Biochemist: The target is shikimate kinase from Johnsonella ignava, and the binder is a 78-residue minibinder.

Target sequence: MACGKSTVGKELALRLELPYIDTDELIVSKSGMSIPDIFVHEGEAVFREYEKNTVHYISCLPPHVISSGAGMLCTKENAVLLKNNAIIIYIYRDFPTIFNIISNDKNRPMAYGKDYNEIKKLYDFRAQKYIAHSNFMVENLNTVKTCTESIVLKLFNFYGNTD

Starting binder: MEEEISIEELFKILEEEFRKKGIDFEEVFGDGEEGKKFKKKLEAFYKKNSKKYGKNKAIQRAIIFAFLFYALKEMKKN

In silico complex, binder last:
């Protein structure tokens, strides 16, 4: 959710010499429709099926840096598959900053046109899921470089200390 | 059966992966105390991962771990 994950994800992929994938881009490519158009013409349930199929697909890939759509980790089935097949990183950004970014973004149909309190409720719900399902958190409060370097350090320590 | 490659073969694979990216493996891992310590960690890491995940995944994971070390080393130069 507007936390800078795509920019940080691309920088991380570059530093680790790994390919990069954005799951919302995969859904757009596979459906032939924009995310808003899927919601308008097919509904949320159809979009969640595209998400589910995408989670299954990426679970079989060789190592990639993957930027997930904001709601992907919030579905229990998807969360289980992702936790079993990936290292999940929560990139935190404060709600006021996120609200200023997303309140007018028509490409975010779960948030577009909603007031502060509605978006705050969505933010809090998603943050709870991200905390519950992630392996670790980093803050994106300064620069892409700083956030990416924090991720590299935490990944190195996580890799070296897992079982 | 080739469920585990030798440590020498692992480092040859790593040298090639780093060479593909224009990075001198020996400059990263060869002469420093930190590099020598990491090579020992990587050997232990590979052996543990090979038993748990099999050869191919263990090699992939070792490559990632080596590039993580490289990324950390590059961060320290700034």
């Amino acid at each position: 959710m507007a936390c800078g994950k795509s920019t940080v994800g691309k920088e991380l992929a570059l530093r680790l010499e790994l390919p990069y994938i954005d799951t919302d881009e995969l859904i757009v490519s596979k459906s032939g429709m924009s995310i808003p158009d899927i919601f308008v013409h097919e509904g949320e349930a159809v979009f969640r099926e595209y998400e589910k199929n995408t989670v299954h697909y990426i679970s079989c890939l060789p190592p990639h840096v993957i930027s997930s759509g904001a709601g992907m980790l919030c579905t229990k089935e998807n969360a289980v598959l992702l936790k079993n097949n990936a290292i999940i990183i929560y990139i935190y950004r404060d709600f006021p900053t996120i609200f200023n970014i997303i309140s007018n973004d028509k490409n975010r149909p779960m948030a577009y046109g909603k007031d502060y309190n509605e978006i705050k409720k969505l933010y809090d719900f998603r943050a709870q899921k991200y905390i519950a399902h992630s392996n670790f958190m980093v803050e994106n409060l300064n620069t892409v470089k700083t956030c990416t370097e924090s991720i590299v350090l935490k990944l190195f320590n996580f890799y070296g200390n897992t079982d | 059966m080739e469920e585990e490659i030798s440590i020498e073969e692992l480092f040859k694979i790593l040298e090639e992966e780093f060479r593909k990216k224009g990075i001198d493996f020996e400059e990263v891992f060869g002469d420093g105390e930190e590099g020598k310590k990491f090579k020992k960690k990587l050997e232990a890491f590979y052996k543990k991962n090979s038993k748990k995940y099999g050869k191919n995944k263990a090699i992939q994971r070792a490559i990632i771990f080596a590039f993580l070390f490289y990324a950390l080393k590059e961060m320290k130069k700034n």

Where do they meet?

Structural biologist: At a largely hydrophobic target patch formed by Leu16 and the helix carrying Val152, Leu153, Leu155, Phe156 and Tyr159, with loop residues Glu17, Pro63 and Asp163 around it. The binder lays helix 4 across it, supported by helices 1 and 3. All structures and binding outcomes here are computed, not measured.

Biochemist: With the starting binder as the running best, how does Phe38→Leu + Leu72→Val fare?

Structural biologist: It is predicted to fare worse. Binder position 38 leaves the target's Phe156, and Val72 keeps that ring but loses Val152 and Leu153. Both smaller side chains probably lack the reach.

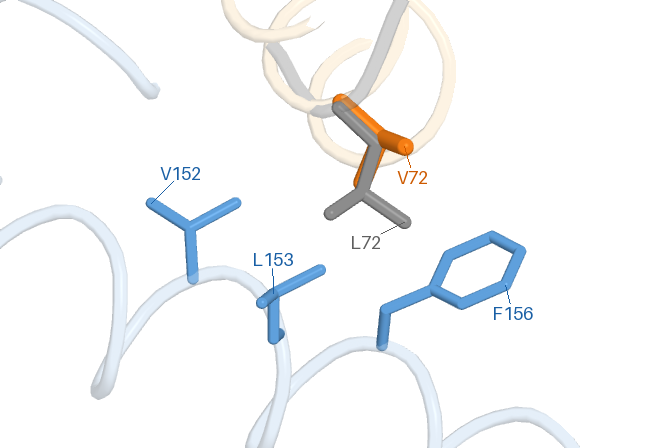
Leu72→Val beside target Val152, Leu153 and Phe156, with the old side chain gray, the new one orange and target residues blue. Each close-up shows one of several predicted models, with close polar atoms joined by dashes; the text counts only contacts that most of the models share.

Biochemist: Is Ile64→Val + Phe65→Tyr likely to gain or lose affinity?

Structural biologist: Likely to gain, by the prediction, so it becomes the running best. Both keep their target partners: Pro63 and Tyr159 for Val64, and Phe156, Tyr159 and Gly160 for Tyr65. Binder Phe67 picks up target Leu16, while binder Lys52 loses its salt bridge to Asp163. These shifts don't clearly explain the gain.

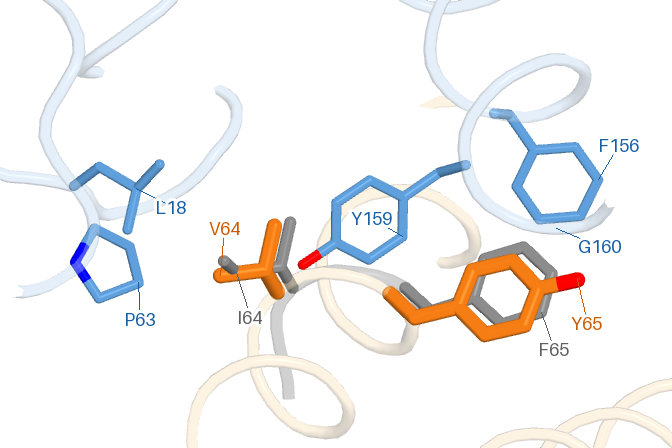
Phe65→Tyr + Ile64→Val near target Pro63, Phe156, Tyr159 and Gly160.

Biochemist: Would you keep or drop Phe38→Tyr + Leu72→Tyr?

Structural biologist: Drop it; predicted binding suffers. Tyr38 slips off the target's Phe156, and Tyr72 gives up Val152 and Leu153. Larger side chains lose the same contacts as the smaller ones, suggesting that shape matters as well as reach.

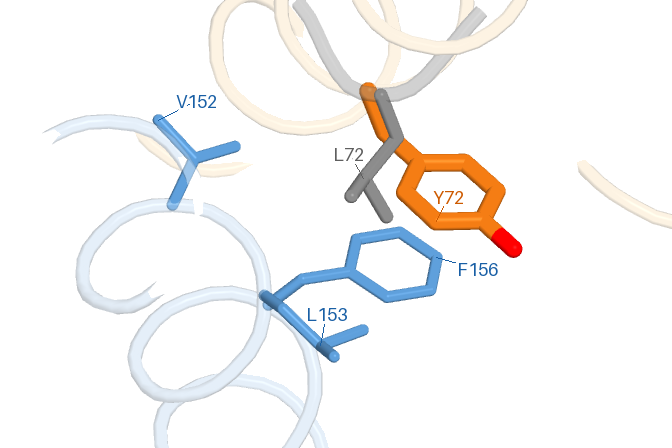
Leu72→Tyr with target Val152, Leu153 and Phe156.

Biochemist: True or false: Phe67→Leu + Leu68→Val would favor binding.

Structural biologist: True in the model, and it is the new running best. Leu67 trades the target's Leu16 and Glu17 for Leu18, a natural hydrophobic partner. Val68 still touches target Leu16, Leu155, Phe156 and Tyr159, and binder Lys21 gains a hydrogen bond to the Glu17 backbone. The trimmed helix may seat better, although binder Tyr65 loses Gly160 and Leu72 loses Val152.

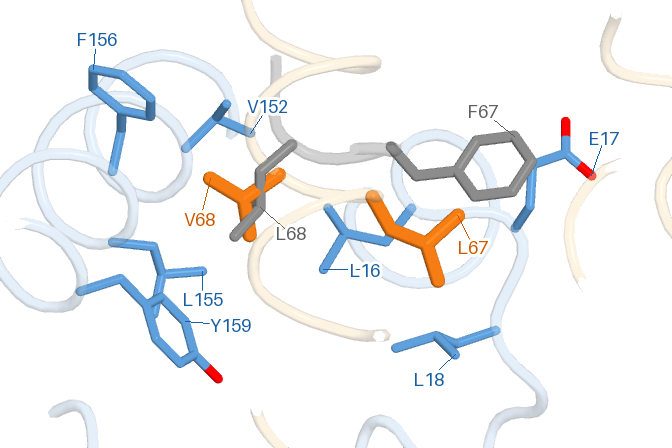
Leu68→Val + Phe67→Leu among target Leu16, Glu17, Leu18, Leu155, Phe156 and Tyr159.

Biochemist: Does Phe45→Met + Arg61→Ile make a better or a worse binder?

Structural biologist: A worse one, as modelled. Phe45 rests against the target's Tyr159, whereas Met45 only grazes it. Ile61 moves onto Tyr159 and binder Lys57 hydrogen-bonds to the target's Asn84 backbone, but these apparently cannot replace the aromatic pairing.

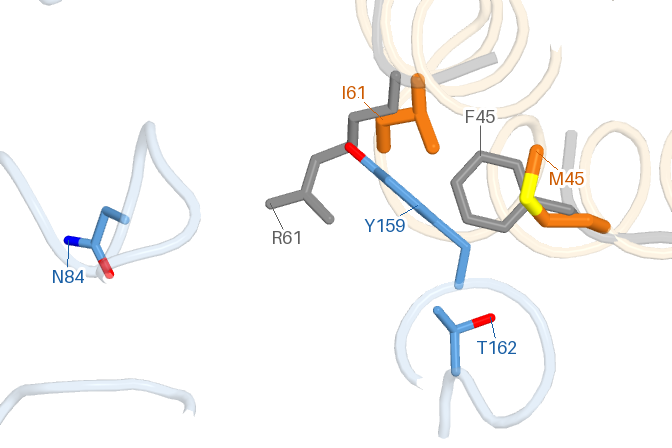
Phe45→Met + Arg61→Ile near target Asn84 and Tyr159.

Biochemist: How does Ala71→Ile + Leu72→Ile compare with the running best?

Structural biologist: Its predicted binding is far worse. Ile71 adds target Leu16 to Arg15 and Val152, and Ile72 regains Val152. However, binder Leu67 loses Leu18, and Val68 loses Leu16 and Tyr159. The new bulk may prop the helix away from the target.

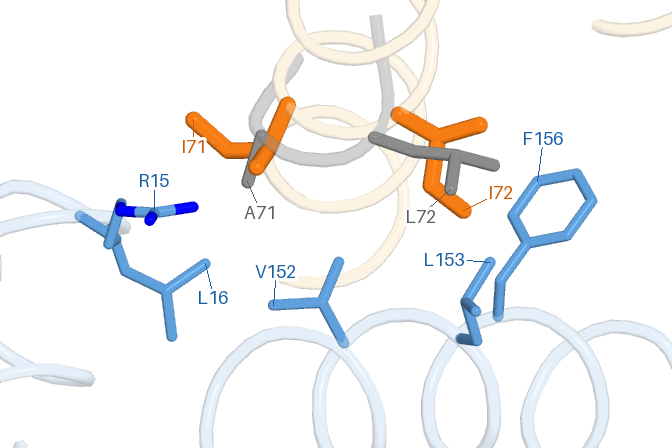
Leu72→Ile + Ala71→Ile against target Arg15, Leu16, Val152, Leu153 and Phe156.

Biochemist: Should Tyr65→Phe + Ala71→Ile gain or lose affinity?

Structural biologist: It is expected to lose a great deal. Both positions keep their target partners, yet binder Leu67 and Val68 shed the same contacts as in the previous mutant. The shared edit is Ile71, which suggests little room beside the target's Arg15 and Val152.

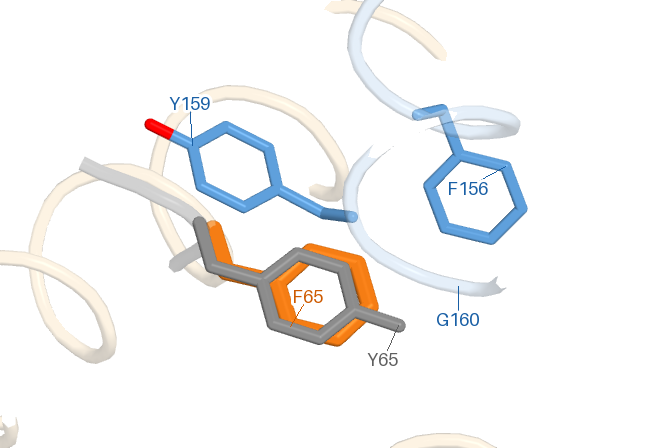
Tyr65→Phe beside target Phe156, Tyr159 and Gly160.

Biochemist: Keep or drop Phe38→His + Lys57→Glu + Gln60→Leu + Tyr70→Phe?

Structural biologist: Drop it; computed binding falls sharply. His38 still meets the target's Phe156, Leu60 stays on Pro63, and Phe70 remains peripheral. Glu57 loses only a glancing touch with target Asn84 and Asn85. The contacts don't explain so large a fall.

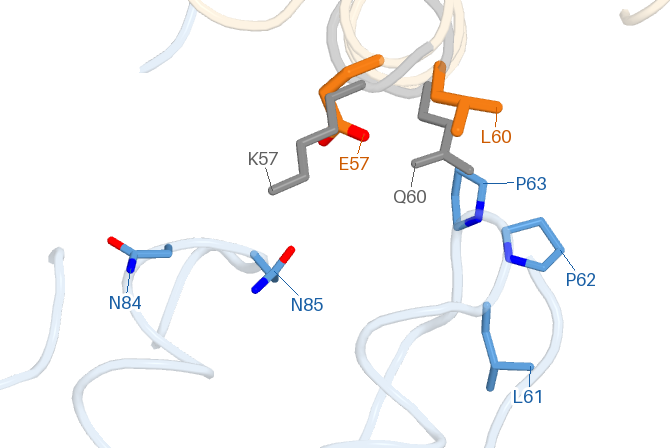
Gln60→Leu + Lys57→Glu near target Pro62, Pro63, Asn84 and Asn85.

Biochemist: True or false: Tyr65→Phe + Leu72→Lys would favor binding.

Structural biologist: False; predicted binding is about unchanged, and the running best stays. Phe65 adds the target's Gly160. Lys72 holds Leu153 and Phe156 as leucine does, presumably through its hydrocarbon stem, and binder Met75 gains Leu153. Phe65 being tolerated here points further to Ile71 in the earlier loss.

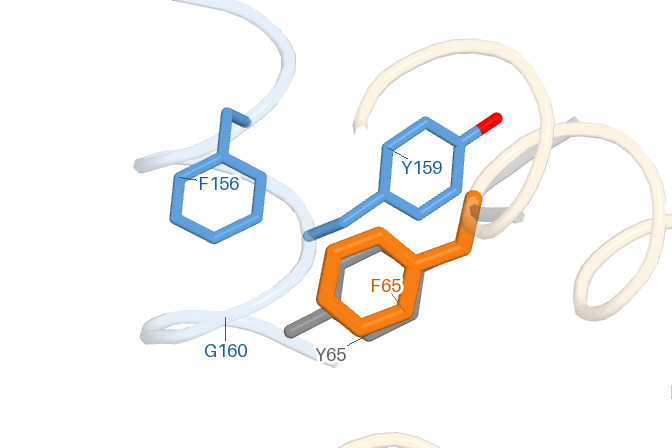
Tyr65→Phe with target Phe156, Tyr159 and Gly160.

Biochemist: Better or worse with Glu3→Lys + Lys39→Leu + Leu72→Lys?

Structural biologist: Better, according to the model, and all three carry forward. Lys72 again lies on target Leu153 and Phe156, with binder Met75 reaching Leu153. Positions 3 and 39 have no lasting target contact before or after. The last mutant shows the same gain by Met75 without improving, so contacts alone don't account for this.

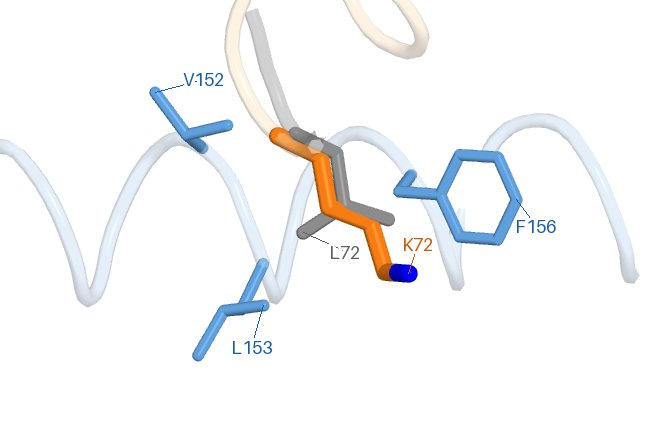
Leu72→Lys next to target Val152, Leu153 and Phe156.

Biochemist: How does Val64→Asn + Met75→Leu fare?

Structural biologist: Far worse in the prediction. Leu75 preserves methionine's contacts with target Glu149, Val152 and Leu153, but Asn64 loses Tyr159 and keeps only Pro63. A polar amide probably suits the space between those rings poorly, though Leu75 may contribute.

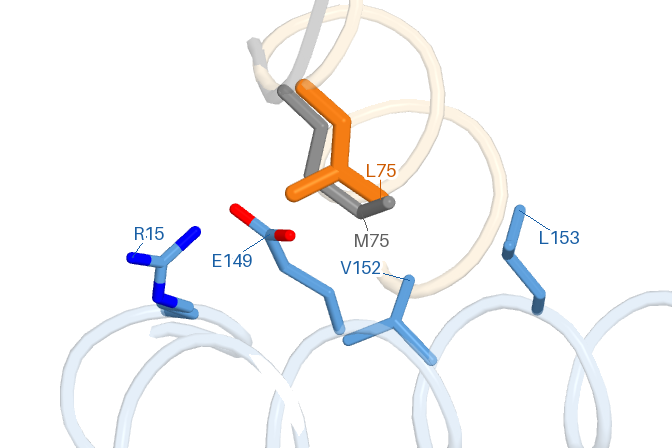
Met75→Leu with target Arg15, Glu149, Val152 and Leu153.

Biochemist: Is Glu2→Asp + Ile7→Val + Leu10→Phe + Lys36→Arg likely to gain or lose affinity?

Structural biologist: A gain is predicted, making this the running best. None of these positions consistently touches the target in either form, so contacts offer no explanation. An effect on the binder's own fold is possible.

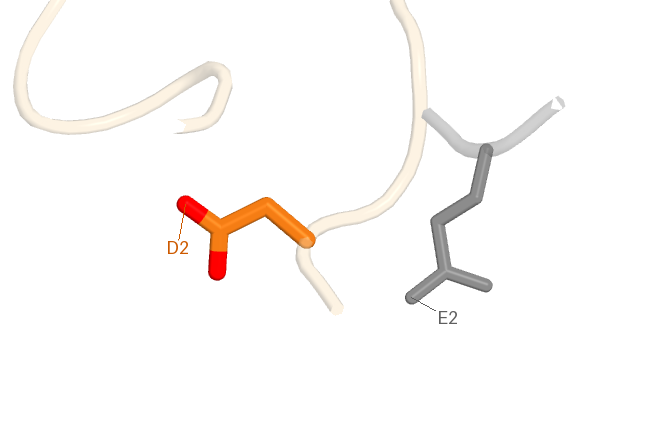
Glu2→Asp, with the old binder laid onto the new pose and no target residue close enough to draw.

Biochemist: Would you keep Lys21→Glu + Phe45→Ala + Phe69→Pro?

Structural biologist: No; predicted binding is far worse, and the model cannot place the binder reliably. Any edit could be responsible. Glu21 puts a like charge where lysine meets the target's Glu17, Ala45 removes the ring against Tyr159, and Pro69 replaces a partner of Phe156 with a helix breaker.

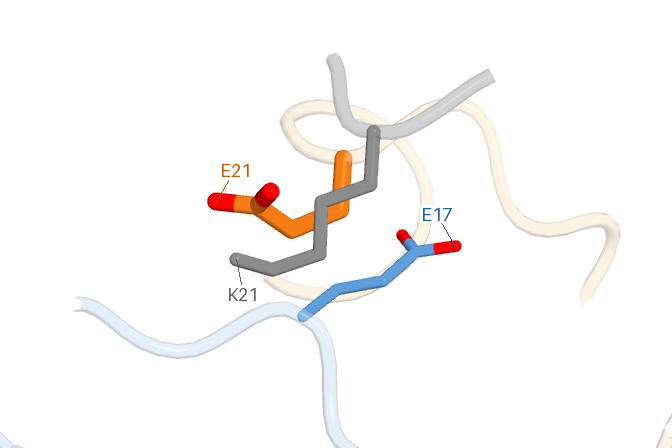
Lys21→Glu beside target Glu17.

Biochemist: True or false: Lys21→Thr + Val64→Phe + Tyr65→Asp + Ala71→Val would favor binding.

Structural biologist: False; it is predicted to disfavor binding strongly, and no trustworthy complex emerges. Plausibly, Thr21 is too short for the target's Glu17, Asp65 brings charge against Phe156 and Tyr159, and Phe64 and Val71 crowd the interface.

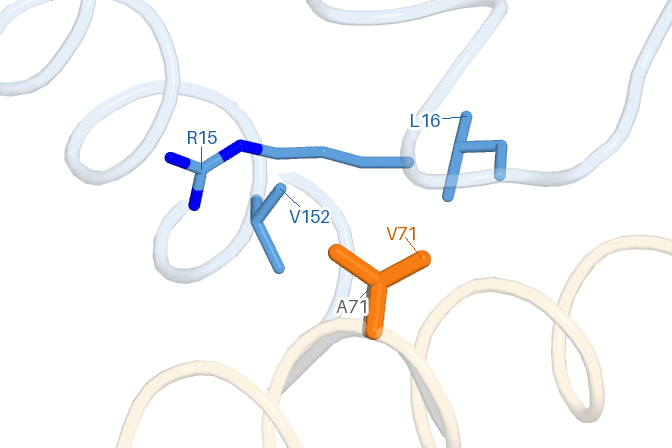
Ala71→Val, laid onto the earlier design's pose, near target Arg15, Leu16 and Val152.

Biochemist: Does Gln60→Arg + Ala62→Ser + Val68→Met + Lys72→Leu make a better or a worse binder?

Structural biologist: A far worse one, as computed. Arg60 leaves the target's Pro63, Met68 loses Leu16, and position 62 stays out of contact. Leu72 gains Val152, but binder Val64, Leu67 and Met75 lose Tyr159, Leu18 and Leu153 respectively. The helix seems to fit less well along its length, with no single edit clearly responsible.

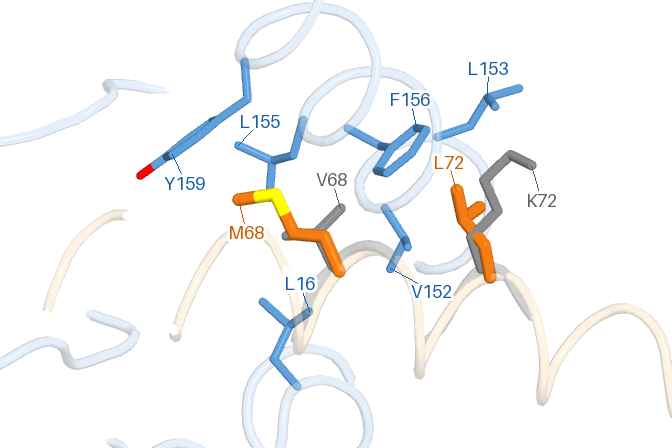
Val68→Met + Lys72→Leu among target Leu16, Val152, Leu153, Leu155, Phe156 and Tyr159.

Biochemist: How does Leu67→Lys + Ala71→Pro compare?

Structural biologist: It is modelled as far worse, with the binder's placement uncertain. Lys67 puts a charge where leucine meets the target's Leu18, and proline probably distorts helix 4 where alanine rests on Arg15 and Val152.

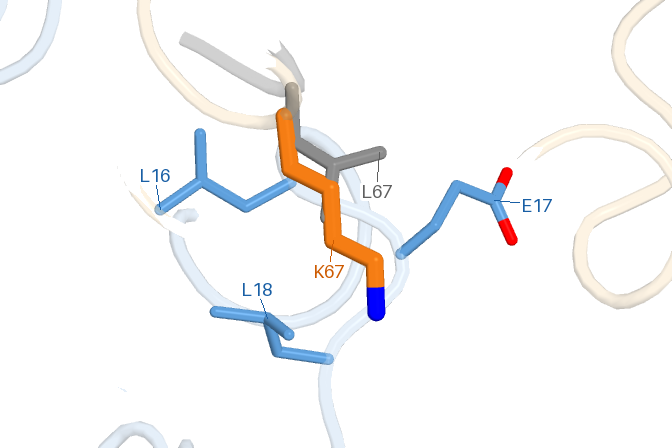
Leu67→Lys, laid onto the earlier design's pose, beside target Leu16, Glu17 and Leu18.

Biochemist: Gain or loss of affinity for Val64→Met + Tyr65→Lys + Lys72→Glu?

Structural biologist: A large predicted loss. Met64 swaps the target's Pro63 for Leu18, Lys65 hydrogen-bonds to the Tyr159 backbone but leaves Phe156, and Glu72 loses Leu153. Binder Phe38 and Phe69 also come off Phe156. One hydrogen bond seems poor compensation for uncovering that ring.

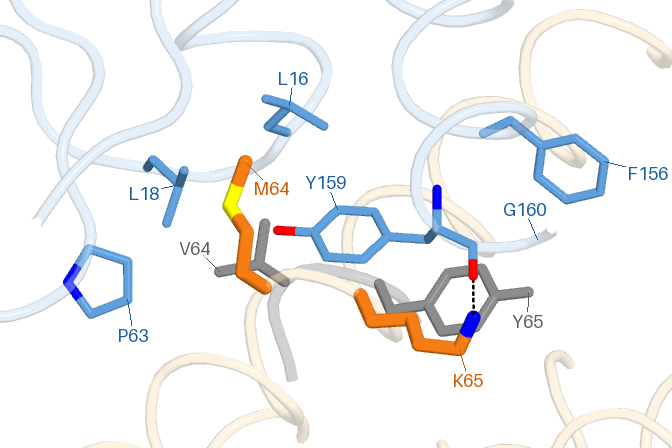
Tyr65→Lys + Val64→Met near target Leu18, Pro63, Phe156 and Tyr159.

Biochemist: Keep or drop Lys37→Glu + Asn56→Lys?

Structural biologist: Either way; predicted binding hardly shifts, so the running best stands. Neither position engages the target before or after, which probably explains why the charge changes are tolerated.

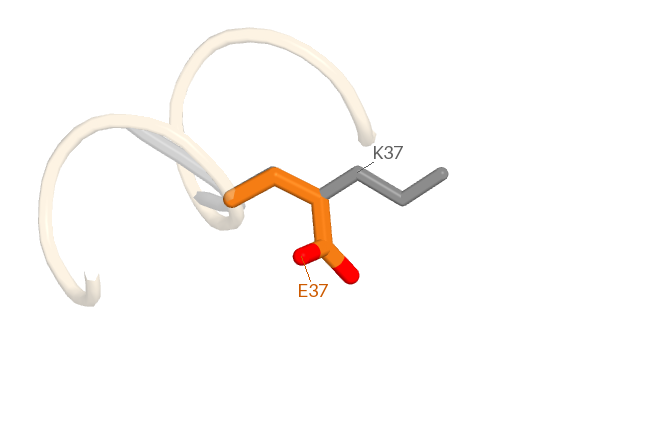
Lys37→Glu, with no target residue near enough to draw.

Biochemist: Which design is best overall?

Structural biologist: The one completed by Glu2→Asp + Ile7→Val + Leu10→Phe + Lys36→Arg. It also carries Ile64→Val + Phe65→Tyr, Phe67→Leu + Leu68→Val, and Glu3→Lys + Lys39→Leu + Leu72→Lys. It is predicted to bind far better than the starting binder, and the model is confident in its interface.

Final sequence: MDKEISVEEFFKILEEEFRKKGIDFEEVFGDGEEGRKFLKKLEAFYKKNSKKYGKNKAIQRAIVYALVFYAKKEMKKN

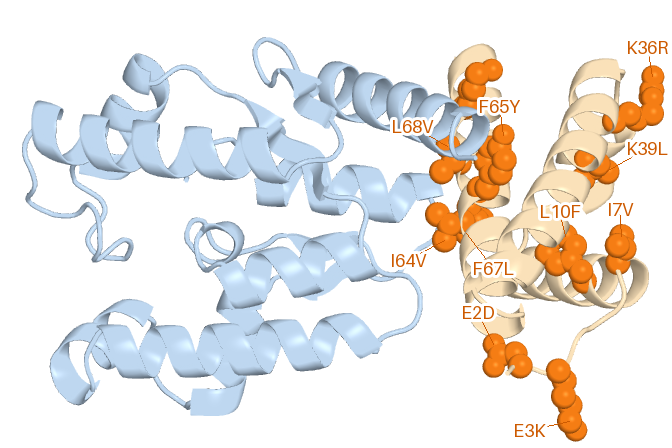
The final complex, with the target pale blue, the binder pale orange and side chains that differ from the start as orange spheres.

Biochemist: What does this target want from a binder?

Structural biologist: The predictions favor aromatic cover for the target's Phe156 and Tyr159, from binder Phe38, Phe45, Phe69 and tyrosine or phenylalanine at 65. Along helix 4 they favor compact hydrophobic residues: Val64 on target Pro63 and Tyr159, Leu67 on Leu18, Val68 at the center, and a small Ala71 against Arg15 and Val152. Position 72 suits lysine or leucine, lying along target Leu153 and Phe156, with Met75 beyond it. At the rim, binder Lys21 meets the target's Glu17, Gln60 meets Pro63, and Lys48 forms a salt bridge with Asp163.

The predictions argue against bulk at binder position 71, proline in helix 4, a polar residue at 64, charge at 65 or 67, and losing the contacts of Phe38 or Phe45. Since every mutant combines edits, these preferences are inferences, with the need for a small residue at 71 among the best supported.